Q: An asparagine on a target helix hydrogen-bonds to the backbone of this antibody Fv. The target is an XRE family transcriptional regulator from Bacillota.

Target: MRNNLRNVRIEKGFKDVEELAGLLGISASYYYKIEQGKRTPSINLAKNIADELDHTVDELFFNNKLDVSSRCQGQSITKEVI

Starting Fv, numbered sequentially along each chain: VH: QVQLVQSGAEVKKPGSSVKVSCKASGGTLSGSPISWVRQAPGQGLEWMGWINADDGSTNYAQKFQGRVIITADESSNTAYMELNSLKSEDTAVYYCAKRDIDDIDYSSYYFYRATDIWGQGTMVTVSS VL: DIVLTQTPLSLPVSLGDQASISCRSSQSLLFSNGNTYLHWYLQKPGQSPKLLIYKVSRRASGVPDRFSGSGSGTDFTLKISRVEAEDLGVYFCSQKDPNAIYTFGAGTKLELK

A model of the two together, with the target as the first chain:
Amino acid sequence: MRNNLRNVRIEKGFKDVEELAGLLGISASYYYKIEQGKRTPSINLAKNIADELDHTVDELFFNNKLDVSSRCQGQSITKEVI
Amino acid sequence: QVQLVQSGAEVKKPGSSVKVSCKASGGTLSGSPISWVRQAPGQGLEWMGWINADDGSTNYAQKFQGRVIITADESSNTAYMELNSLKSEDTAVYYCAKRDIDDIDYSSYYFYRATDIWGQGTMVTVSS
Amino acid sequence: DIVLTQTPLSLPVSLGDQASISCRSSQSLLFSNGNTYLHWYLQKPGQSPKLLIYKVSRRASGVPDRFSGSGSGTDFTLKISRVEAEDLGVYFCSQKDPNAIYTFGAGTKLELK
Repeated sequence: MRNNLRNVRIEKGFKDVEELAGLLGISASYYYKIEQGKRTPSINLAKNIADELDHTVDELFFNNKLDVSSRCQGQSITKEVI
Repeated sequence: QVQLVQSGAEVKKPGSSVKVSCKASGGTLSGSPISWVRQAPGQGLEWMGWINADDGSTNYAQKFQGRVIITADESSNTAYMELNSLKSEDTAVYYCAKRDIDDIDYSSYYFYRATDIWGQGTMVTVSS
Repeated sequence: DIVLTQTPLSLPVSLGDQASISCRSSQSLLFSNGNTYLHWYLQKPGQSPKLLIYKVSRRASGVPDRFSGSGSGTDFTLKISRVEAEDLGVYFCSQKDPNAIYTFGAGTKLELK
């Protein structure tokens, strides 16, 4: 089970996997197998999942303990100034 | 750098079918859906459907349900759109398009920026 | 399907002007997850559309910061702070609904006076 992926999905308001899977253009079954760790997504699919959840691939798929809310806010502010 | 290259223009009779190809080069079809969008002369954009090569999932606009078939062949890195029972109203430029994600790393920060890749368009003319 | 209504349909400008284009949806575009999948495209004559803004306000890769998007619910705006010649063309808004169905506005032609 990819717990970080599941927890972030729920936190971002995707309590039902069907909505997120629909936005990604894959079946709910296919997405659920990725979340369970039974299927490894392609790097491009992992990036699209990460973009939809407003997190990094590393945070979602590699059991990273970083503070994702602080990271997203800081990156957004910095980019607009630059 | 991914590019989408489409097949050439076609002239068709009413009642026939057309199959337009969309080949990805410098990248892959997988990771995000490939959409088909058409534009009649002097008109706006109309979404027809998409396919995701990762699992073969498709979705079609209700207007085209039953007339359009979207497929993908990962071995040739090519998507196809087939539109059946052509009418003069189907005269349009047909585009394939795919969203891709650029990533940027700023030291302790990482974030994404989307981009779109569109094919050059394929003119399909339906006339008797 | 969700209908997107753009105003104006034609927007004559001088180079250096600020331009503002409106997109109104027939129903709220707010998802239960708090996101809104409202996008803006520019199509120059003889070219494919190019993504400018996605998810209301996020600039696509390579898009200059003179382009900004805003709005919520049913009302959305694209602004260009200083129009350049390369900005001329037709602007489309688009949306993705919860069933991954896409629709487009009719377009706004940005053209020289």

How certain are the effects of substitutions?

A: Structures and binding outcomes alike are computed rather than measured, and may be mistaken.

Q: Is heavy-chain G31→A, in CDR-H1, worth keeping?

A: No, predicted binding declines sharply. The glycine backbone hydrogen-bonds to that asparagine, target N48, whereas the alanine variant cannot be placed reliably. Perhaps the loop has no room for a methyl group.

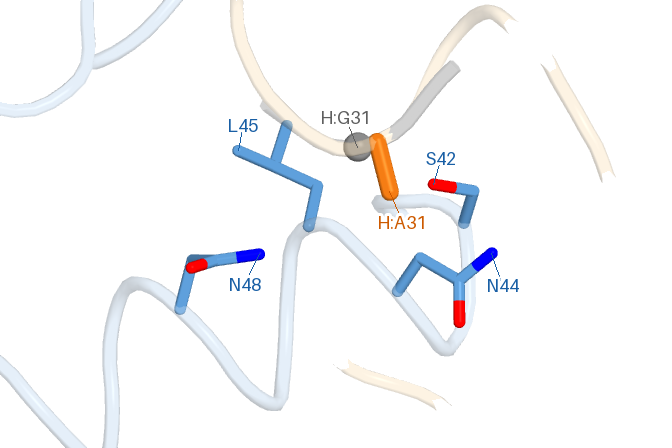
Heavy-chain G31→A overlaid on the earlier pose, with the old residue gray, the new orange, and target S42, N44, L45 and N48 blue. Each close-up shows one of several predicted models, with close polar atoms joined by dashes; the text counts only contacts that most of the models share.

Q: Is light-chain S32→A, in CDR-L1, enhancing, neutral or detrimental?

A: Neutral, as modelled. Removing the hydroxyl reduces a hydrogen bond with target E19 to a glancing contact. Heavy-chain D55 gains a bond to target S27, possibly compensating.

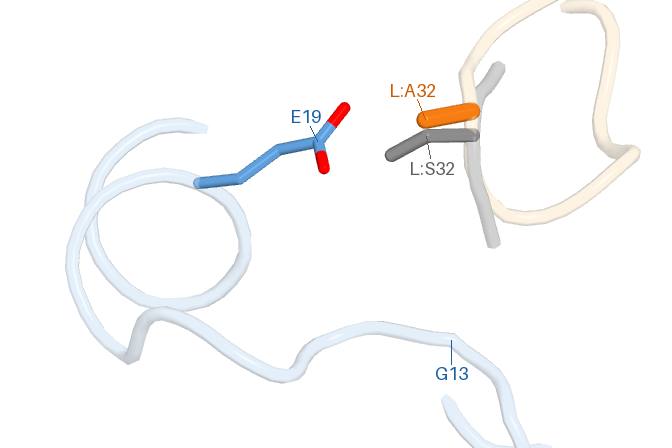
Light-chain S32→A with target G13 and E19.

Q: If I introduce heavy-chain S30→Y in CDR-H1, does binding go down?

A: No, it is predicted to hold steady. Both residues only graze target S42 and N44, so the ring adds little.

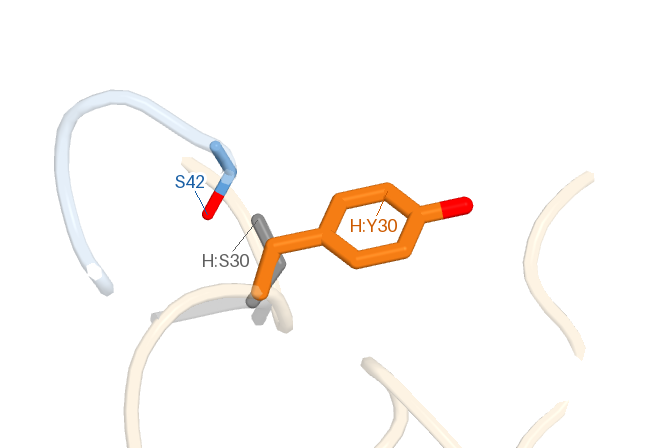
Heavy-chain S30→Y with target S42.

Q: Does light-chain R58→Y, in CDR-L2, weaken the interaction?

A: No, the modelled interaction is essentially unaffected. Tyrosine gives up the salt bridge to target D54 and finds no lasting partner, suggesting that this charge pair is dispensable.

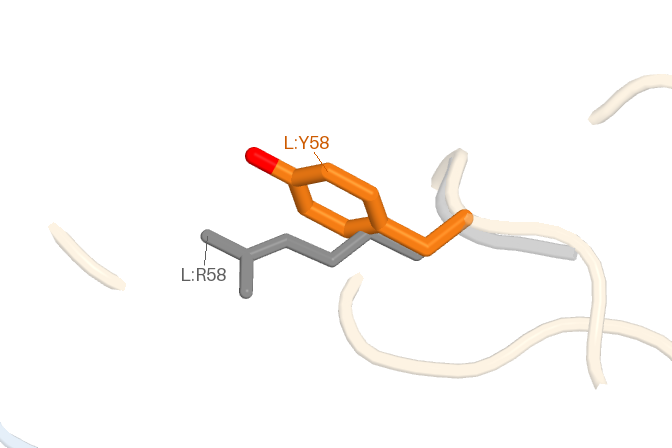
Light-chain R58→Y, with the old binder overlaid on the new pose and no target residue close enough to draw.

Q: What would you expect from heavy-chain Y109→L, in CDR-H3?

A: Expect roughly unchanged binding. Tyrosine has no stable target contact, and leucine merely brushes target T56 and G74.

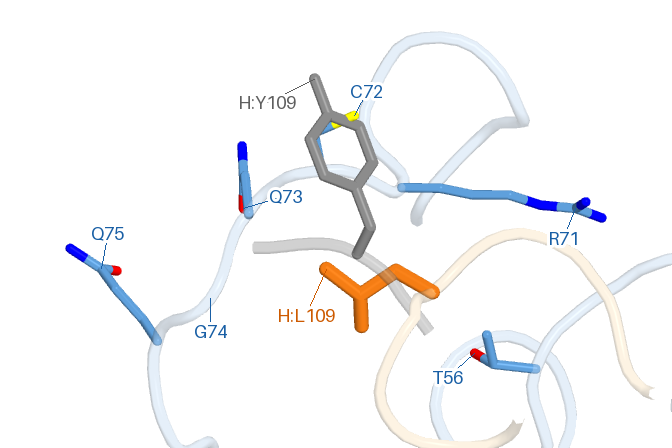
Heavy-chain Y109→L with target T56 and R71 through Q75.

Q: Is heavy-chain F111→N, also in CDR-H3, predicted to improve on the current lead?

A: No, it is roughly equal, so the starting design stays. Neither the ring nor the amide engages the target consistently, though heavy-chain D55 gains a hydrogen bond to target S27.

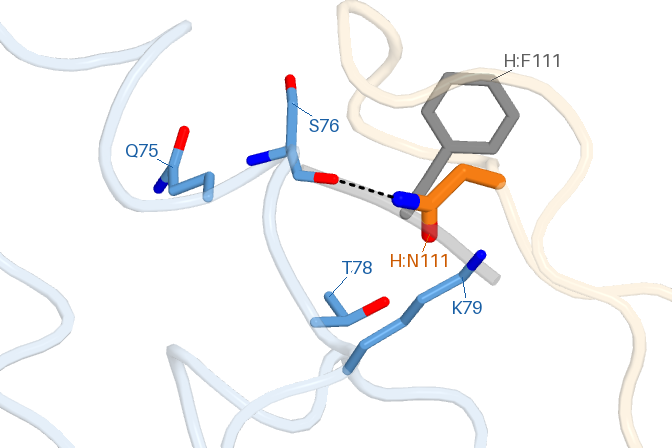
Heavy-chain F111→N with target Q75, S76, T78 and K79.

Q: Would heavy-chain I101→L, in CDR-H3, be worth adopting?

A: Yes, predicted binding improves, and this becomes the current lead. Isoleucine rests against target N48 and D51. Leucine lies along target N44, K47 and N48, and its backbone hydrogen-bonds to that lysine. Branching farther from the backbone may fit this helix better.

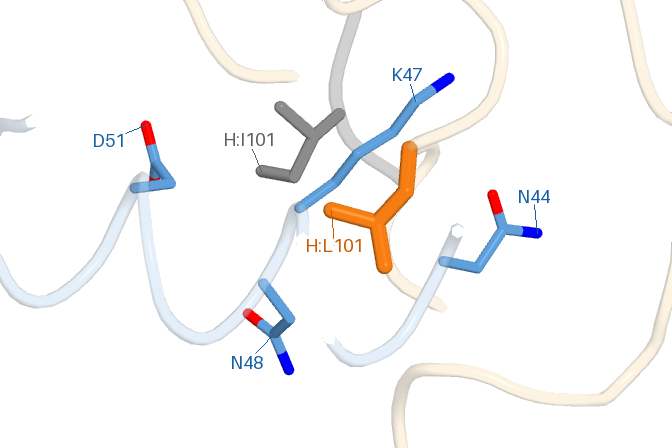
Heavy-chain I101→L with target N44, K47, N48 and D51.

Q: How would you classify heavy-chain S32→L, in CDR-H1?

A: Detrimental, by prediction. Leucine presses against target N48, which serine only skims, and hydrogen bonds to target N44 and S27 appear elsewhere. However, heavy-chain G31 loses its bond to target N48, and heavy-chain P33 leaves target L24. The added bulk may unseat the loop.

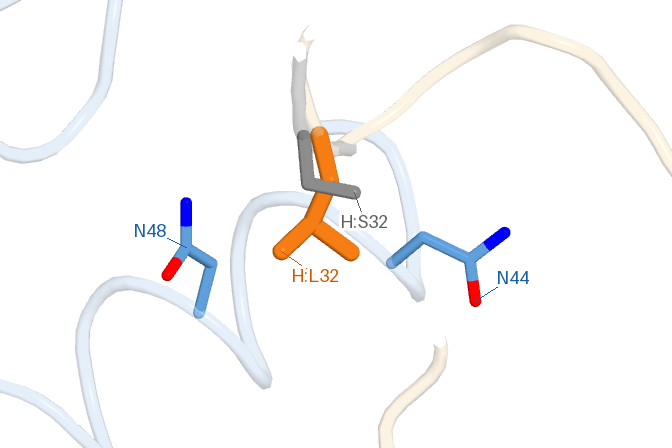
Heavy-chain S32→L with target N44 and N48.

Q: So if I introduce heavy-chain N52→Y in CDR-H2, does binding go down?

A: Yes, predicted binding drops steeply. Asparagine hydrogen-bonds to the backbone of target L24 and G25 and nestles against that glycine. Tyrosine instead meets target S27 in a different pose, probably because its ring cannot replace a compact amide.

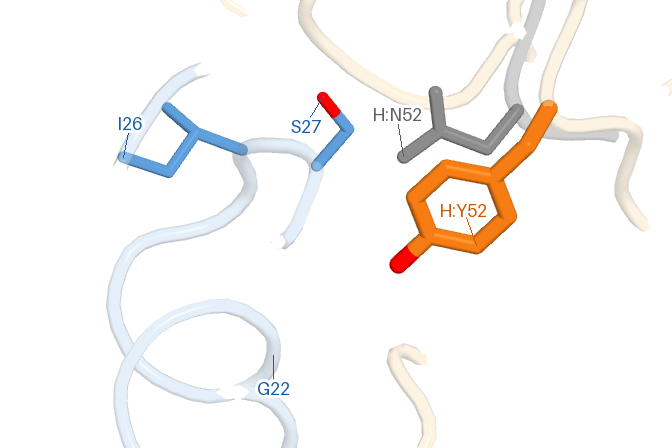
Heavy-chain N52→Y with target G22, I26 and S27, the old binder overlaid on the new pose.

Q: Does heavy-chain N52→I weaken the interaction?

A: Yes, the modelled interaction weakens. The pose changes again, and isoleucine hardly reaches target S27. Both replacements lose the bonds to the target backbone, suggesting that the amide matters.

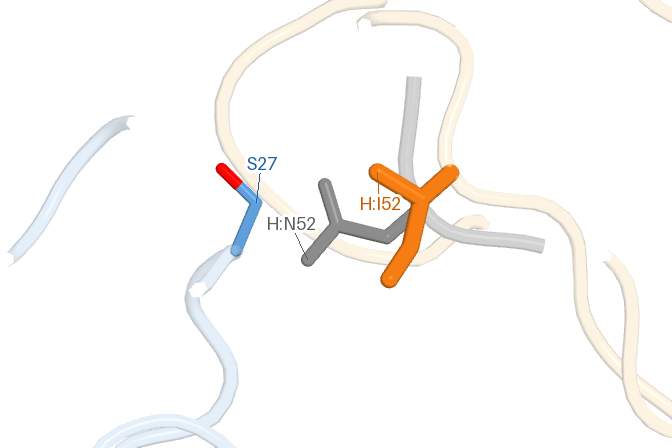
Heavy-chain N52→I with target S27, the old binder overlaid on the new pose.

Q: What should I expect from heavy-chain R113→L, in CDR-H3?

A: Expect about the same binding. Arginine has no regular target partner, while leucine leans on target E80 and I82. Packing at this end of the target apparently earns little.

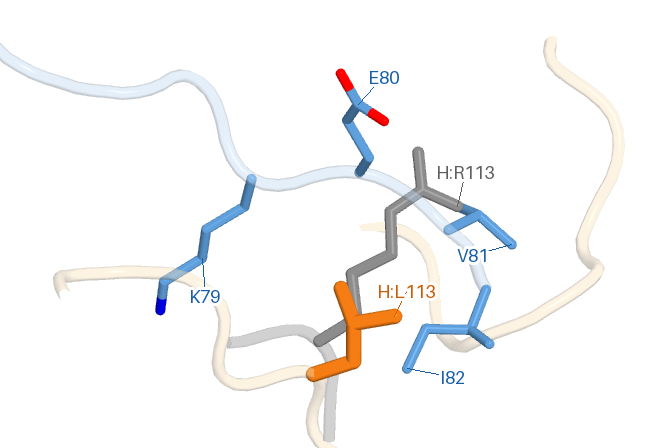
Heavy-chain R113→L with target K79 through I82.

Q: Is heavy-chain W50→Y, in CDR-H2, predicted to beat the current lead?

A: Yes, it is an improvement and is carried forward. Both rings cover target G25, but heavy-chain N52 and S57 now contact target I26, and that serine bonds to the backbone of target S27. Hydrogen bonds from heavy-chain N52 to target G25 and light-chain Y37 to target E52 are lost. The smaller ring may let the loop settle more snugly.

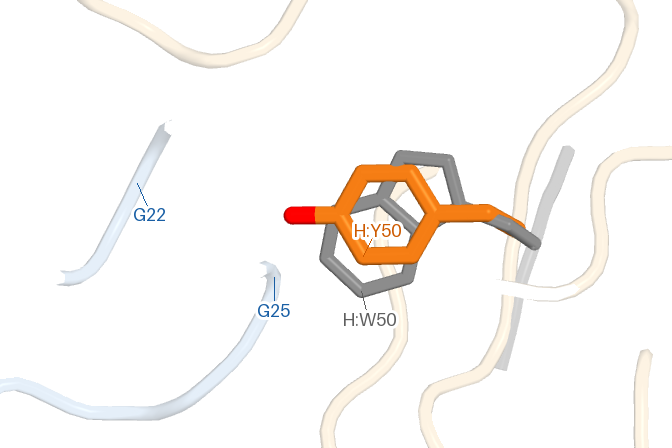
Heavy-chain W50→Y with target G22 and G25.

Q: Is heavy-chain D105→L, in CDR-H3, worth keeping?

A: Not especially; predicted binding barely changes. The salt bridge to target K79 disappears, and leucine finds no firm contact. Heavy-chain I104 gains packing against target K47 and D51, perhaps offsetting the contacts that heavy-chain L101 and D102 lose with target K47 and N44, respectively.

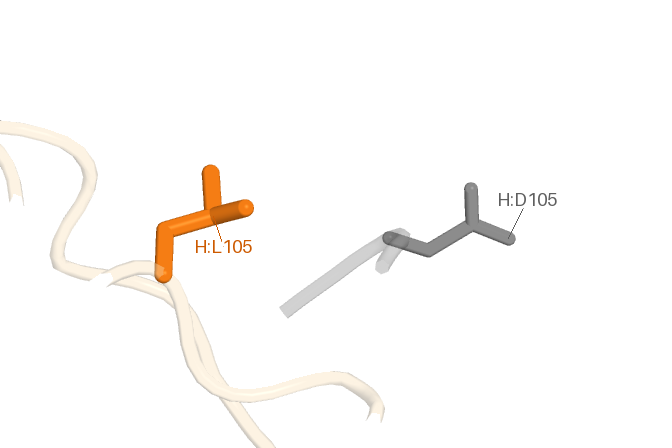
Heavy-chain D105→L, with the old binder overlaid on the new pose and no target residue within drawing range.

Q: Is the reversal, heavy-chain L101→I, enhancing, neutral or detrimental?

A: Detrimental in the predictions, so leucine stays. Isoleucine trades target N44 for D51 and loses the backbone bond to target K47. Despite gains elsewhere, heavy-chain R99 also loses its hydrogen bond to target N48 and salt bridges to target D51 and E52. Leucine may therefore help position its neighbours.

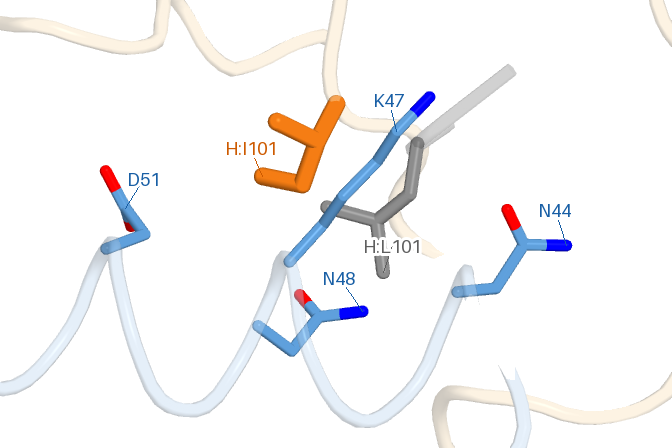
Heavy-chain L101→I with target N44, K47, N48 and D51.

Q: If I introduce heavy-chain R113→D, does binding fall?

A: No, computed binding holds steady. Neither charge engages the target persistently, and a new contact between heavy-chain Y109 and target T56 brings no clear benefit.

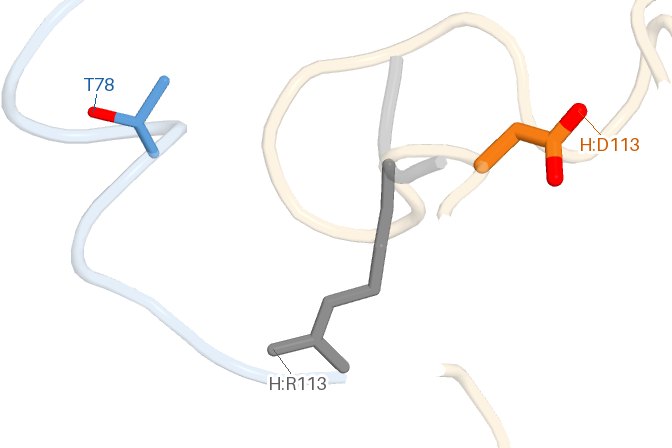
Heavy-chain R113→D with target T78.

Q: Does light-chain R58→Q weaken the interaction?

A: No, the predicted interaction tightens, making this the current lead. Glutamine drops the salt bridge to target D54 without a stable replacement. Elsewhere, heavy-chain F111 meets target I82, and the light-chain S32 backbone bonds to target E19. Tyrosine also removes the bridge, without benefit in the starting design, so the local contacts do not explain this gain.

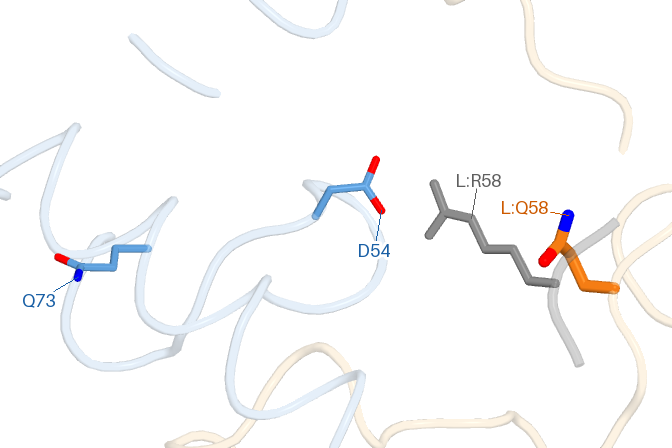
Light-chain R58→Q with target D54 and Q73.

Q: Which design is best overall?

A: The one combining heavy-chain I101→L and W50→Y with light-chain R58→Q. It is predicted to bind far better than the start, with a confidently modelled interface.

Its sequence: VH: QVQLVQSGAEVKKPGSSVKVSCKASGGTLSGSPISWVRQAPGQGLEWMGYINADDGSTNYAQKFQGRVIITADESSNTAYMELNSLKSEDTAVYYCAKRDLDDIDYSSYYFYRATDIWGQGTMVTVSS VL: DIVLTQTPLSLPVSLGDQASISCRSSQSLLFSNGNTYLHWYLQKPGQSPKLLIYKVSQRASGVPDRFSGSGSGTDFTLKISRVEAEDLGVYFCSQKDPNAIYTFGAGTKLELK

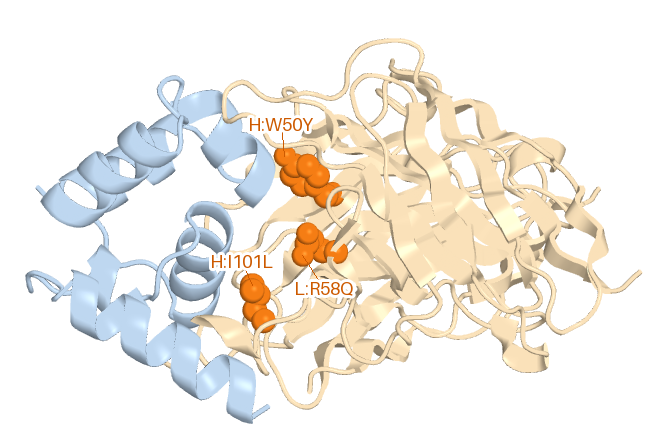
The final complex, with the target pale blue, the binder pale orange and the substituted side chains as orange spheres.

Q: What does this target want from a binder?

A: Along the target helix bearing N44, K47 and N48, the predictions favor glycine at heavy-chain 31 and leucine at 101, with heavy-chain R99 pairing with acidic target D51 and E52. Around target L24 to S27, they favor tyrosine over tryptophan at heavy-chain 50 and a small hydrogen-bonding amide at 52. Light-chain F31 and Y37 supply aromatic packing against target L23, though no variant tests them, and glutamine is preferred at light-chain 58.

The predictions disfavor added bulk at heavy-chain 31 or 32, greasy or aromatic replacements at 52, and isoleucine at 101. They show little to gain from the substitutions tried at heavy-chain 30, 105, 109, 111 and 113.